The target is a bacterial DUF4258 domain-containing protein.

Target sequence: MQVTKHAKERMKERCGLNDKSSERLAKIAYEKGLRHGDLTGNLKKWVDKQYFYNRQANQVRLYGDKAYIFHNQKLITVIQIPHNLVKEVVRISKKGIGVGC

Starting nanobody, numbered sequentially along the chain: QVQLQESGGGLVQAGGSLRLSCAASGNISSIYMMGWYRQAPGKEREFVAGIYRRGTYYADSVKGRFTISRDNAKNTVYLQMNSLKPEDTAVYYCAAKGSRREFGYWGQGTQVTVSS

Computed backbone of the complex, before any changes:
């Protein structure tokens, strides 16, 4: 999984991960994370807002307590999901087993 | 091909109001999202307000003071700016995100200057 220099810095800053672990987690999030179409309510509004802030983004995955922002299959940044919305991520995932950082 | 044309900028005293307009033309059926961004001297362009389907979205710094709206018949998006502050001084740009979900269309910008 390709990860930009900026995304590597954010993965280290917000997740404490090195480059190898960042690439592995990005691949997991891309494959298993919630997609835009899976979302409703305030969580969907929050994700829609992130497209305005991340102008190159064209895909998002929610996995654990983080939003993984992609251009195609390249991770461009990772964003902390607001605490009050993380429970909605768990609820939609049914199993709630995303092991973000 | 989408073209965006802003209007409505100007000089206003603090506490005043302005209404910006952004008229879209061309292949507008391909537009998913439209929004306003601003750039003050020496700063990066920042998000102000956006509209996507029936939802409206605002930067925290303008929430409650600015209102974005759309007139589909005129293919025009408006930004009503109330309770303006000197820190709102910037060039305001209209932007649109096309069918591939990338912001690829920008207007020329309109200057807003708020004096104290």
């Amino acid at each position: 999984m390709q990860v930009t220099k900026h995304a590597k810095e954010r993965m280290k800053e917000r997740c404490g991960l090195n480059d190898k672990s960042s690439e592995r987690l990005a691949k997991i999030a891309y494959e298993k994370g919630l997609r835009h179409g899976d979302l409703t309510g305030n969580l969907k509004k929050w994700v829609d807002k992130q497209y305005f802030y991340n102008r190159q983004a064209n895909q998002v995955r929610l996995y654990g307590d983080k939003a993984y922002i992609f251009h195609n299959q390249k991770l461009i940044t990772v964003i902390q999901i607001p605490h009050n919305l993380v429970k909605e991520v768990v609820r939609i995932s049914k199993k709630g087993i995303g092991v973000g950082c | 091909q989408v073209q965006l044309q802003e209007s409505g900028g100007g000089l206003v005293q603090a506490g005043g109001s302005l209404r910006l307009s952004c008229a879209a033309s061309g292949n507008i059926s391909s537009i998913y999202m439209m929004g306003w961004y601003r750039q003050a001297p020496g700063k990066e362009r920042e998000f102000v307000a956006g509209i996507y389907r029936r939802g409206t979205y605002y930067a925290d710094s303008v929430k409650g003071r600015f209102t974005i709206s759309r007139d589909n018949a005129k293919n025009t998006v408006y930004l009503q700016m109330n309770s303006l502050k000197p820190e709102d001084t910037a060039v305001y740009y209209c932007a649109a995100k096309g069918s591939r979900r990338e912001f690829g269309y920008w207007g020329q910008g309109t200057q807003v200057t708020v004096s104290s």

Every structure and effect below is a computer prediction, and none has been measured in a lab.

Here Arg100→Ile, in the nanobody's CDR3, lowers predicted binding. The arginine only grazes the target's Asn58, and the isoleucine makes no lasting contact. So small a loss hardly explains the result, though a greasy, branched side chain may be a poor fit for this loop position. The starting design remains the template for further changes.

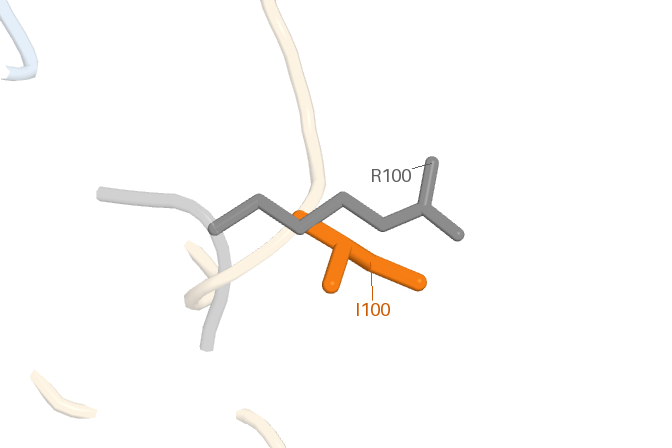
Arg100→Ile, with no target residue near enough to draw; close-ups show the old side chain in gray, the new one in orange and target residues in blue. Each close-up shows one of several predicted models, with close polar atoms joined by dashes; the text goes by what most predictions agree on, which may be fewer bonds.

Versus the template, the Lys97→Tyr variant is probably a much weaker binder. Lys97, also in CDR3, hydrogen-bonds to the backbone of Ala57 in a target loop. With tyrosine there, the model cannot place the nanobody with confidence. A stiff ring is presumably less able than a flexible, positively charged chain to reach that backbone.

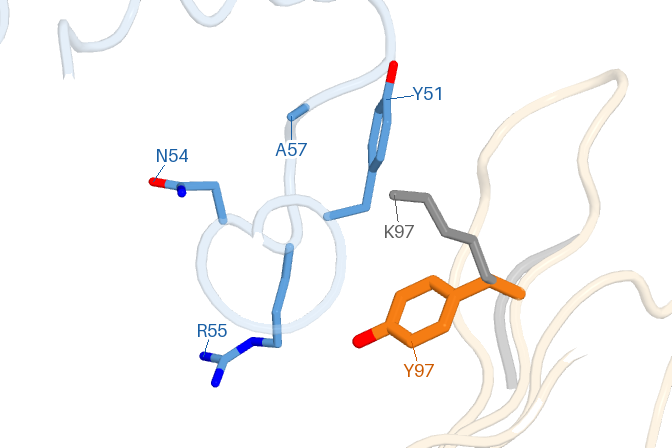
Lys97→Tyr laid onto the earlier pose, with the target's Tyr51, Asn54, Arg55 and Ala57.

The sequence containing Arg101→Gln and Phe103→Tyr, both in CDR3, is predicted to bind about as tightly as the template. Position 101 gives up its packing against the target's Asn58. At 103, the phenylalanine rests on the target's Arg55, whereas the tyrosine makes a backbone hydrogen bond to it and leans on Gln56. The nanobody's Arg53 also loses a close approach to the like-charged target Lys44. Gains and losses may cancel, and neither change is kept.

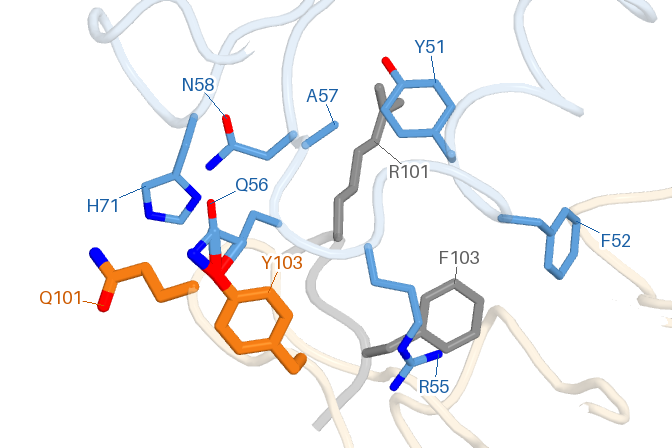
Arg101→Gln and Phe103→Tyr, with target residues including Phe52, Arg55, Gln56 and Asn58.

Here Met33→Leu sharply lowers predicted binding. Met33, in CDR1, lies against Tyr51 and Phe52 on a target helix, and the leucine variant has no reliable docking. Both side chains are hydrophobic and similar in size, so shape is the likely issue. Methionine is unbranched and can bend around aromatic rings in ways leucine cannot.

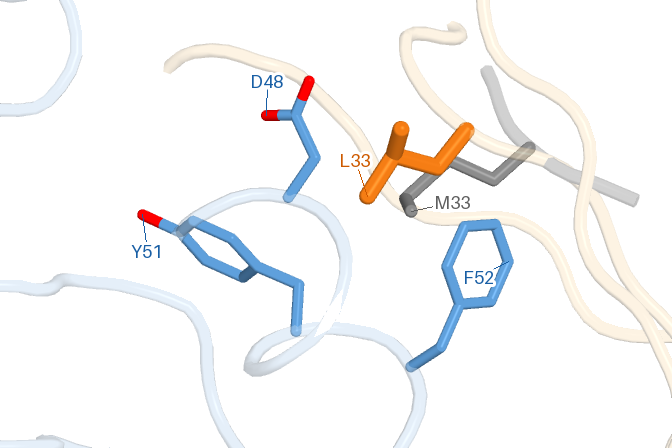
Met33→Leu beside the target's Asp48, Tyr51 and Phe52.

With Tyr57→Asn in CDR2 and Phe103→Tyr in CDR3, the variant is probably a far weaker binder than the template. Tyr57 lies along the target helix, covering Lys45, Asp48, Lys49 and Phe52 and hydrogen-bonding to Asp48, while Phe103 rests on Arg55. No convincing complex forms after the changes. Since Tyr103 is tolerated alongside Gln101, suspicion falls on asparagine, which offers little nonpolar surface, but this pair cannot settle the matter.

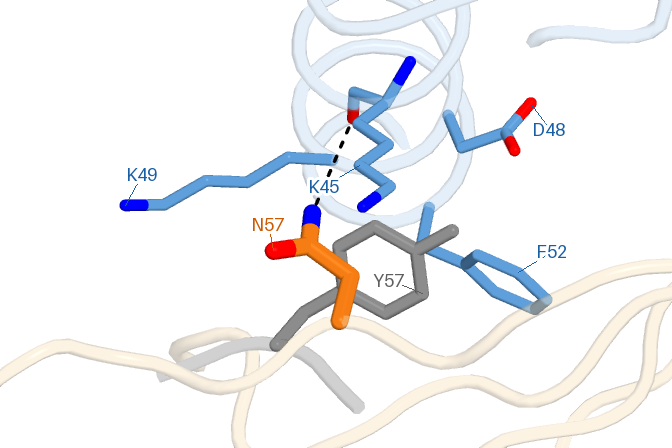
Tyr57→Asn beside the target's Lys45, Asp48, Lys49 and Phe52.

The sequence containing Tyr58→His is expected to hold the target with essentially unchanged tightness. This CDR2 position makes a backbone hydrogen bond to the target's Lys49, and the bond survives the swap. A main-chain contact need not depend on which ring is attached, which probably explains the indifference. The template keeps Tyr58.

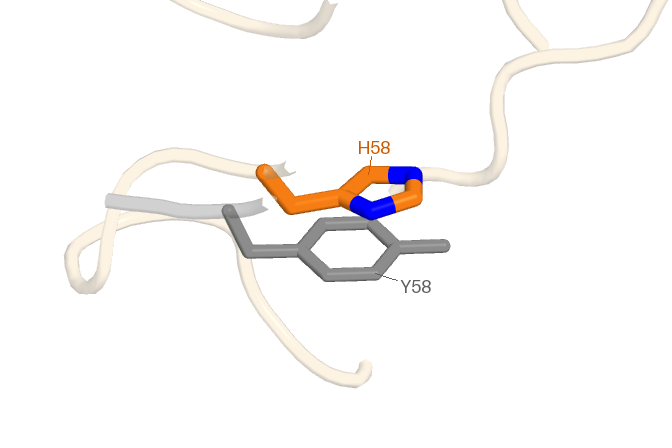
Tyr58→His, with no target residue close enough to be drawn.

Here Lys97→Arg raises predicted binding. Where lysine bonds to the backbone of the target's Ala57, arginine also reaches the backbones of Tyr51 and Arg55 and packs against Tyr51. It keeps the charge and flexibility that tyrosine lacks, and its flat guanidinium group can donate hydrogen bonds in several directions. That seems well suited to the spot where the target's helix gives way to a loop. This variant becomes the template.

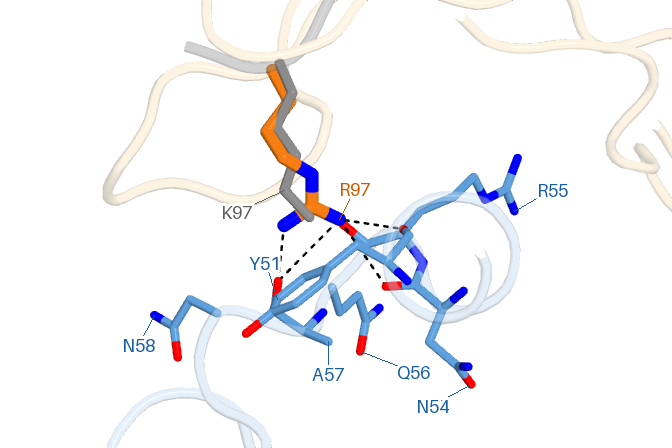
Lys97→Arg among target residues including Tyr51, Arg55 and Ala57.

Against that template, the variant with Ala59→Pro in CDR2 and Arg97→Pro in CDR3 is probably the weaker binder. Position 59 stays peripheral, brushing the target's Tyr53 before, and both Lys49 and Tyr53 after. Pro97 cannot donate hydrogen bonds and holds none of arginine's contacts, although the nanobody's Tyr52 gains packing on the target's Phe52. Losing the arginine is the likelier cause, but either proline could also strain the backbone. Both are dropped.

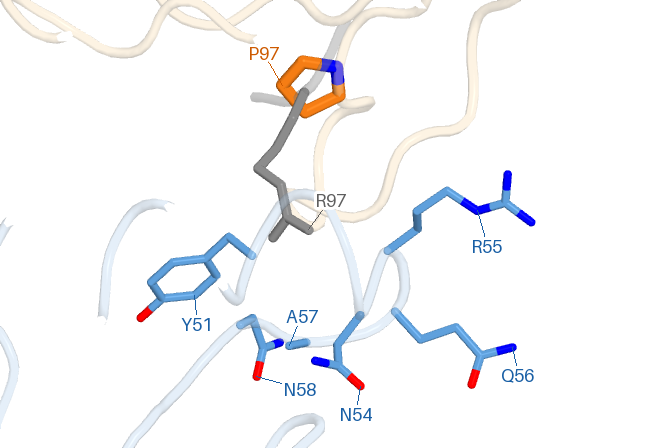
Arg97→Pro, with target residues including Tyr51, Arg55 and Ala57.

The sequence containing Met33→Phe is predicted to bind much more loosely. Methionine's fit against the target's Tyr51 and Phe52 gives way to a complex with no dependable arrangement. An aromatic partner for aromatic residues sounds attractive, but the result echoes leucine and suggests that this space needs a slim, pliable side chain.

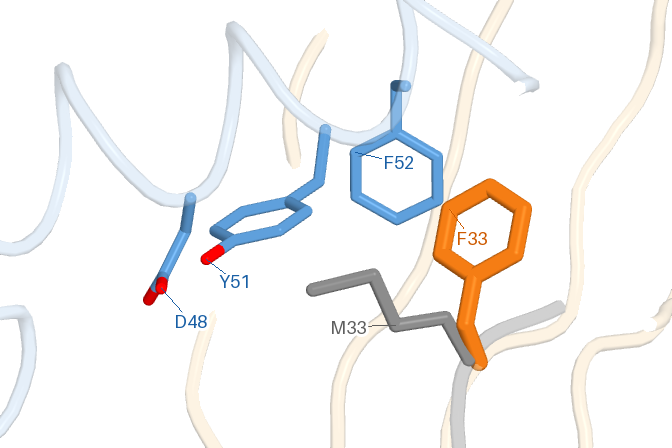
Met33→Phe overlaid on the earlier pose, next to the target's Asp48, Tyr51 and Phe52.

Here Tyr57→Thr raises predicted binding. Threonine keeps the packing on the target's Lys49 and Phe52 but gives up Lys45 and Asp48, including the hydrogen bond. Other nanobody residues step in, with Tyr32 hydrogen-bonding to the target's His36 and Asp48, and Tyr52 packing on Lys45. The nanobody's Tyr58 loses its backbone bond to Lys49, and its Arg45 no longer sits close to the like-charged target Arg55.

The benefit seems to come from the interface resettling. It also shows that the earlier asparagine result cannot be put down simply to losing the ring or the bond to Asp48. Thr57 joins Arg97 in the template.

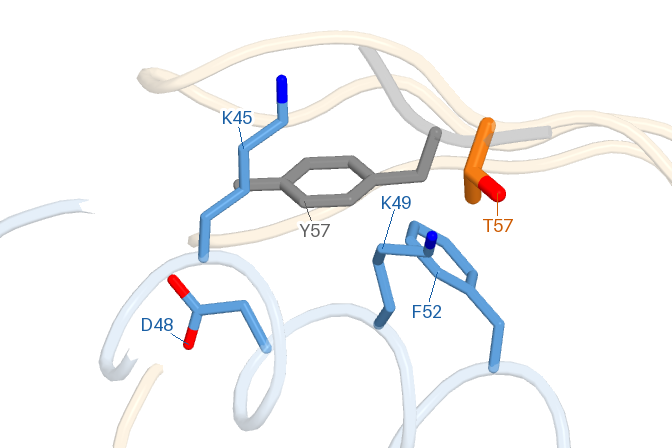
Tyr57→Thr beside the target's Lys45, Asp48, Lys49 and Phe52.

On this template, the Met33→Phe variant is probably a much weaker binder. Met33 now sits against the target's Asp48 and Phe52, but phenylalanine again leaves the model without a trustworthy pose. The shift in neighbors has apparently opened no room for a ring.

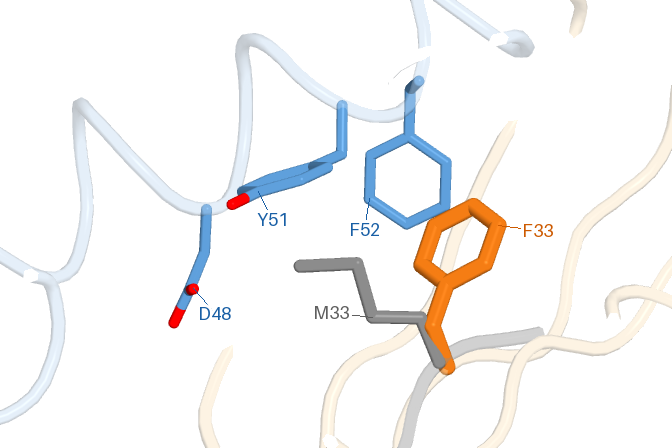
Met33→Phe placed on the preceding pose, with the target's Asp48, Tyr51 and Phe52.

The sequence containing Met33→Tyr is expected to bind far more loosely. In principle, a hydroxyl could bond to the target's Asp48, which the methionine touches along with Phe52. No well-defined complex emerges, however, and the likely reason is that tyrosine brings the same rigid bulk as phenylalanine.

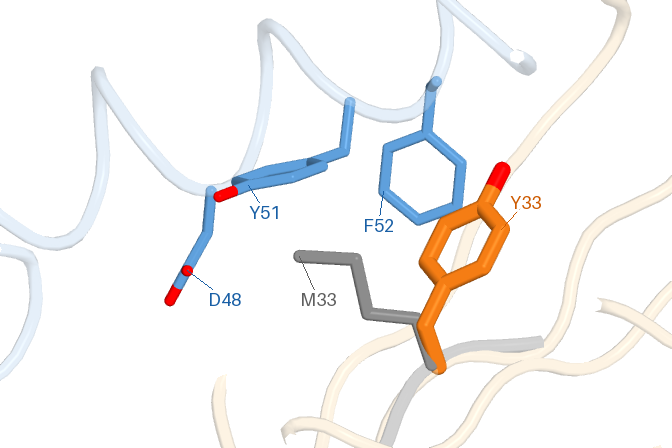
Met33→Tyr laid onto the earlier pose, near the target's Asp48, Tyr51 and Phe52.

Here Phe103→Lys greatly lowers predicted binding. In the template, Phe103 packs against the target's Tyr51, Phe52 and Arg55, and its main chain hydrogen-bonds to that of Arg55. The lysine variant cannot be docked with any certainty. It removes a ring from an aromatic cluster and puts a positive charge near an arginine, and either could be costly.

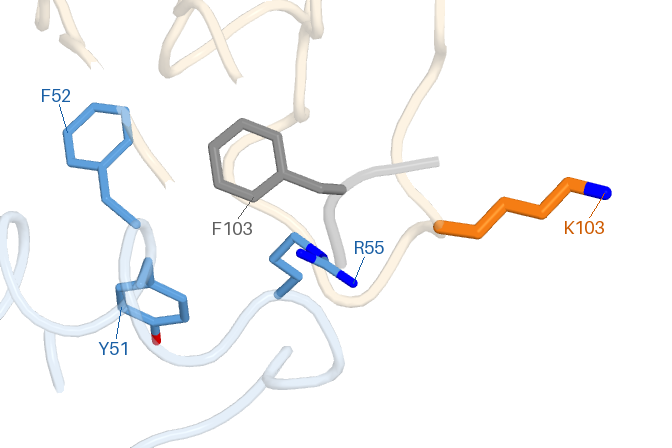
Phe103→Lys superimposed on the earlier pose, with the target's Tyr51, Phe52 and Arg55.

Versus the template, the variant with Gly35→Tyr in CDR1 and Gly50→Phe in CDR2 is probably much the weaker binder. Each glycine only just meets the target's Phe52, and with both rings added the nanobody finds no settled position. Light contact need not mean a gap to fill, since the glycines may be leaving the space that Phe52 occupies. The two effects cannot be separated here.

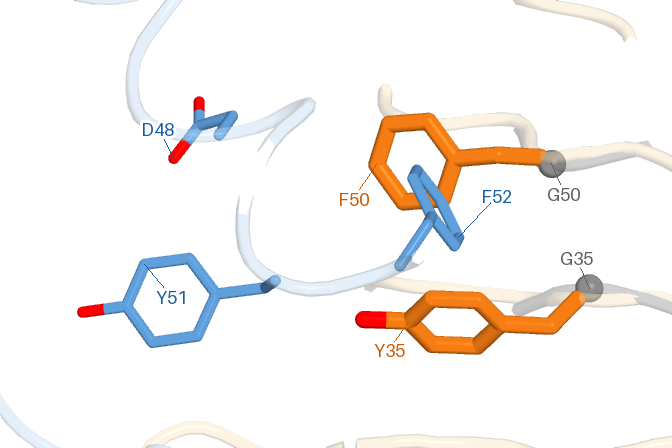
Gly35→Tyr and Gly50→Phe laid onto the earlier pose, with the target's Asp48, Tyr51 and Phe52.

The sequence containing Arg54→Gly and Thr57→Phe, both in CDR2, is predicted to bind more tightly. Arg54 skims the target's Lys44 and Lys45, while the glycine only brushes Lys45. Phe57 keeps threonine's contacts with Lys49 and Phe52 and extends to Lys45. The nanobody's Tyr52 gains a hydrogen bond to Asp48, as its Tyr32 lets go of His36 and Asp48.

Removing a positive charge near lysines could help, and so could laying a ring along their hydrocarbon stems. Neither change is tested alone, so the credit belongs to the pair, and both enter the template.

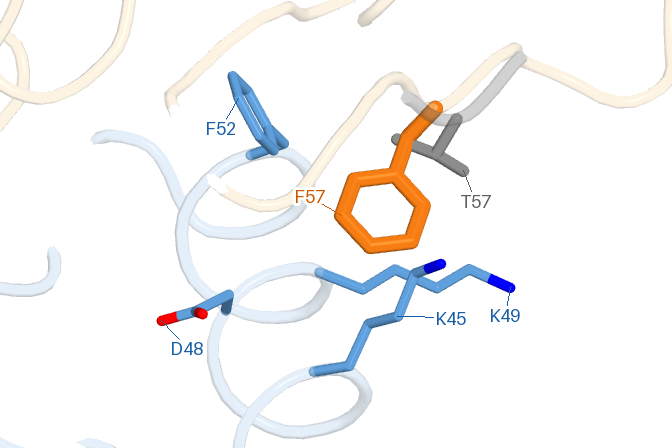
Thr57→Phe beside the target's Lys45, Asp48, Lys49 and Phe52.

Here Gly50→Arg together with Phe103→Tyr lowers predicted binding steeply. In the template, Gly50 lightly touches the target's Phe52, while Phe103 packs on Phe52 and Arg55 and keeps its main-chain bond to Arg55. The variant yields no credible pose. A long, charged residue crowding Phe52 is the stronger suspect, although the earlier tolerance of Tyr103 comes from a different background.

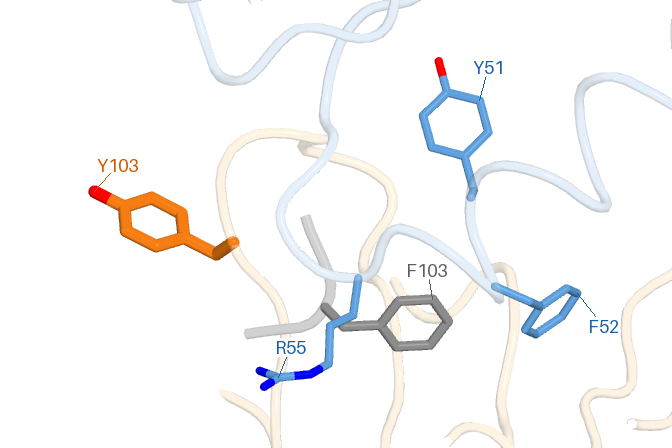
Phe103→Tyr overlaid on the earlier pose, with the target's Tyr51, Phe52 and Arg55.

Compared with the template, the Gly50→Leu variant is probably a far weaker binder. Glycine's faint contact with the target's Phe52 is replaced by an arrangement too uncertain to interpret. This change stands alone, so position 50 is enough to cause such a drop. Because aromatic, charged and aliphatic replacements all appear in much poorer variants, lack of room is the simplest inference.

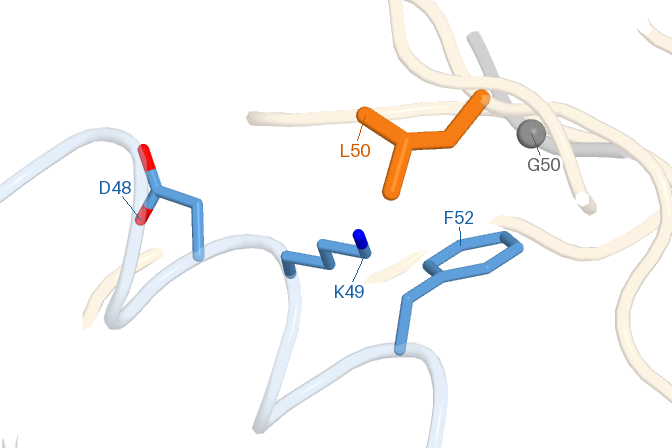
Gly50→Leu beside the target's Asp48, Lys49 and Phe52.

The best design overall differs from the start by Arg54→Gly, Tyr57→Phe and Lys97→Arg. It is predicted to bind far better, although its modelled interface is only moderately confident.

Final sequence: QVQLQESGGGLVQAGGSLRLSCAASGNISSIYMMGWYRQAPGKEREFVAGIYRGGTFYADSVKGRFTISRDNAKNTVYLQMNSLKPEDTAVYYCAARGSRREFGYWGQGTQVTVSS

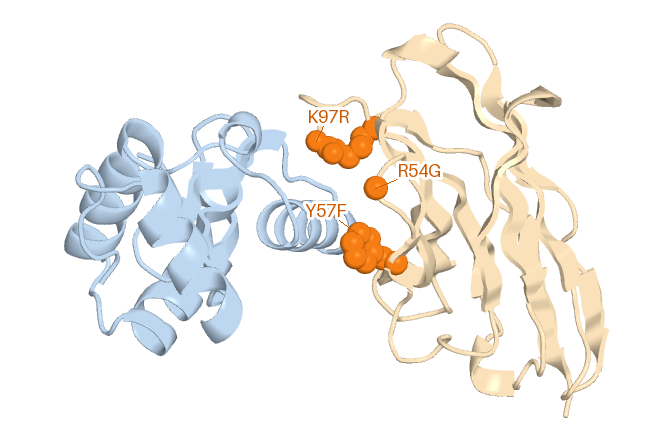
The whole final complex, with the target in pale blue, the nanobody in pale orange and side chains that differ from the start as orange spheres.

For this target, the predictions favor a binder that wraps Phe52 in nonpolar side chains without crowding it. The nanobody does this with Met33, Phe47, Tyr52, Phe57 and Phe103, while its framework Tyr37 hydrogen-bonds to the Phe52 backbone. Position 33 appears to need the slim flexibility of methionine, and position 50 is best left as glycine. The same may hold for Gly35, which is never changed alone.

Along the target helix, the favored arrangement has the nanobody's Tyr52 bonding to Asp48, and position 57 packing on Lys49 and Phe52. Threonine can do that packing, and phenylalanine paired with Gly54 scores a further predicted gain.

At the target loop, the predictions favor an aromatic residue at 103, packing on Arg55 alongside the framework's Tyr37 and Trp106. Arginine is the best residue tried at 97, though in the final model it packs on Tyr51 without its earlier backbone bonds. The nanobody's Glu102, never varied, rests on Gln56 and His71 and hydrogen-bonds to Asn58.

The predictions argue against branched or aromatic residues at 33, bulk at 50, tyrosine at 97, isoleucine at 100 and lysine at 103. Asparagine at 57 and proline at 59 or 97 are also suspect, but the evidence against them comes only from paired changes.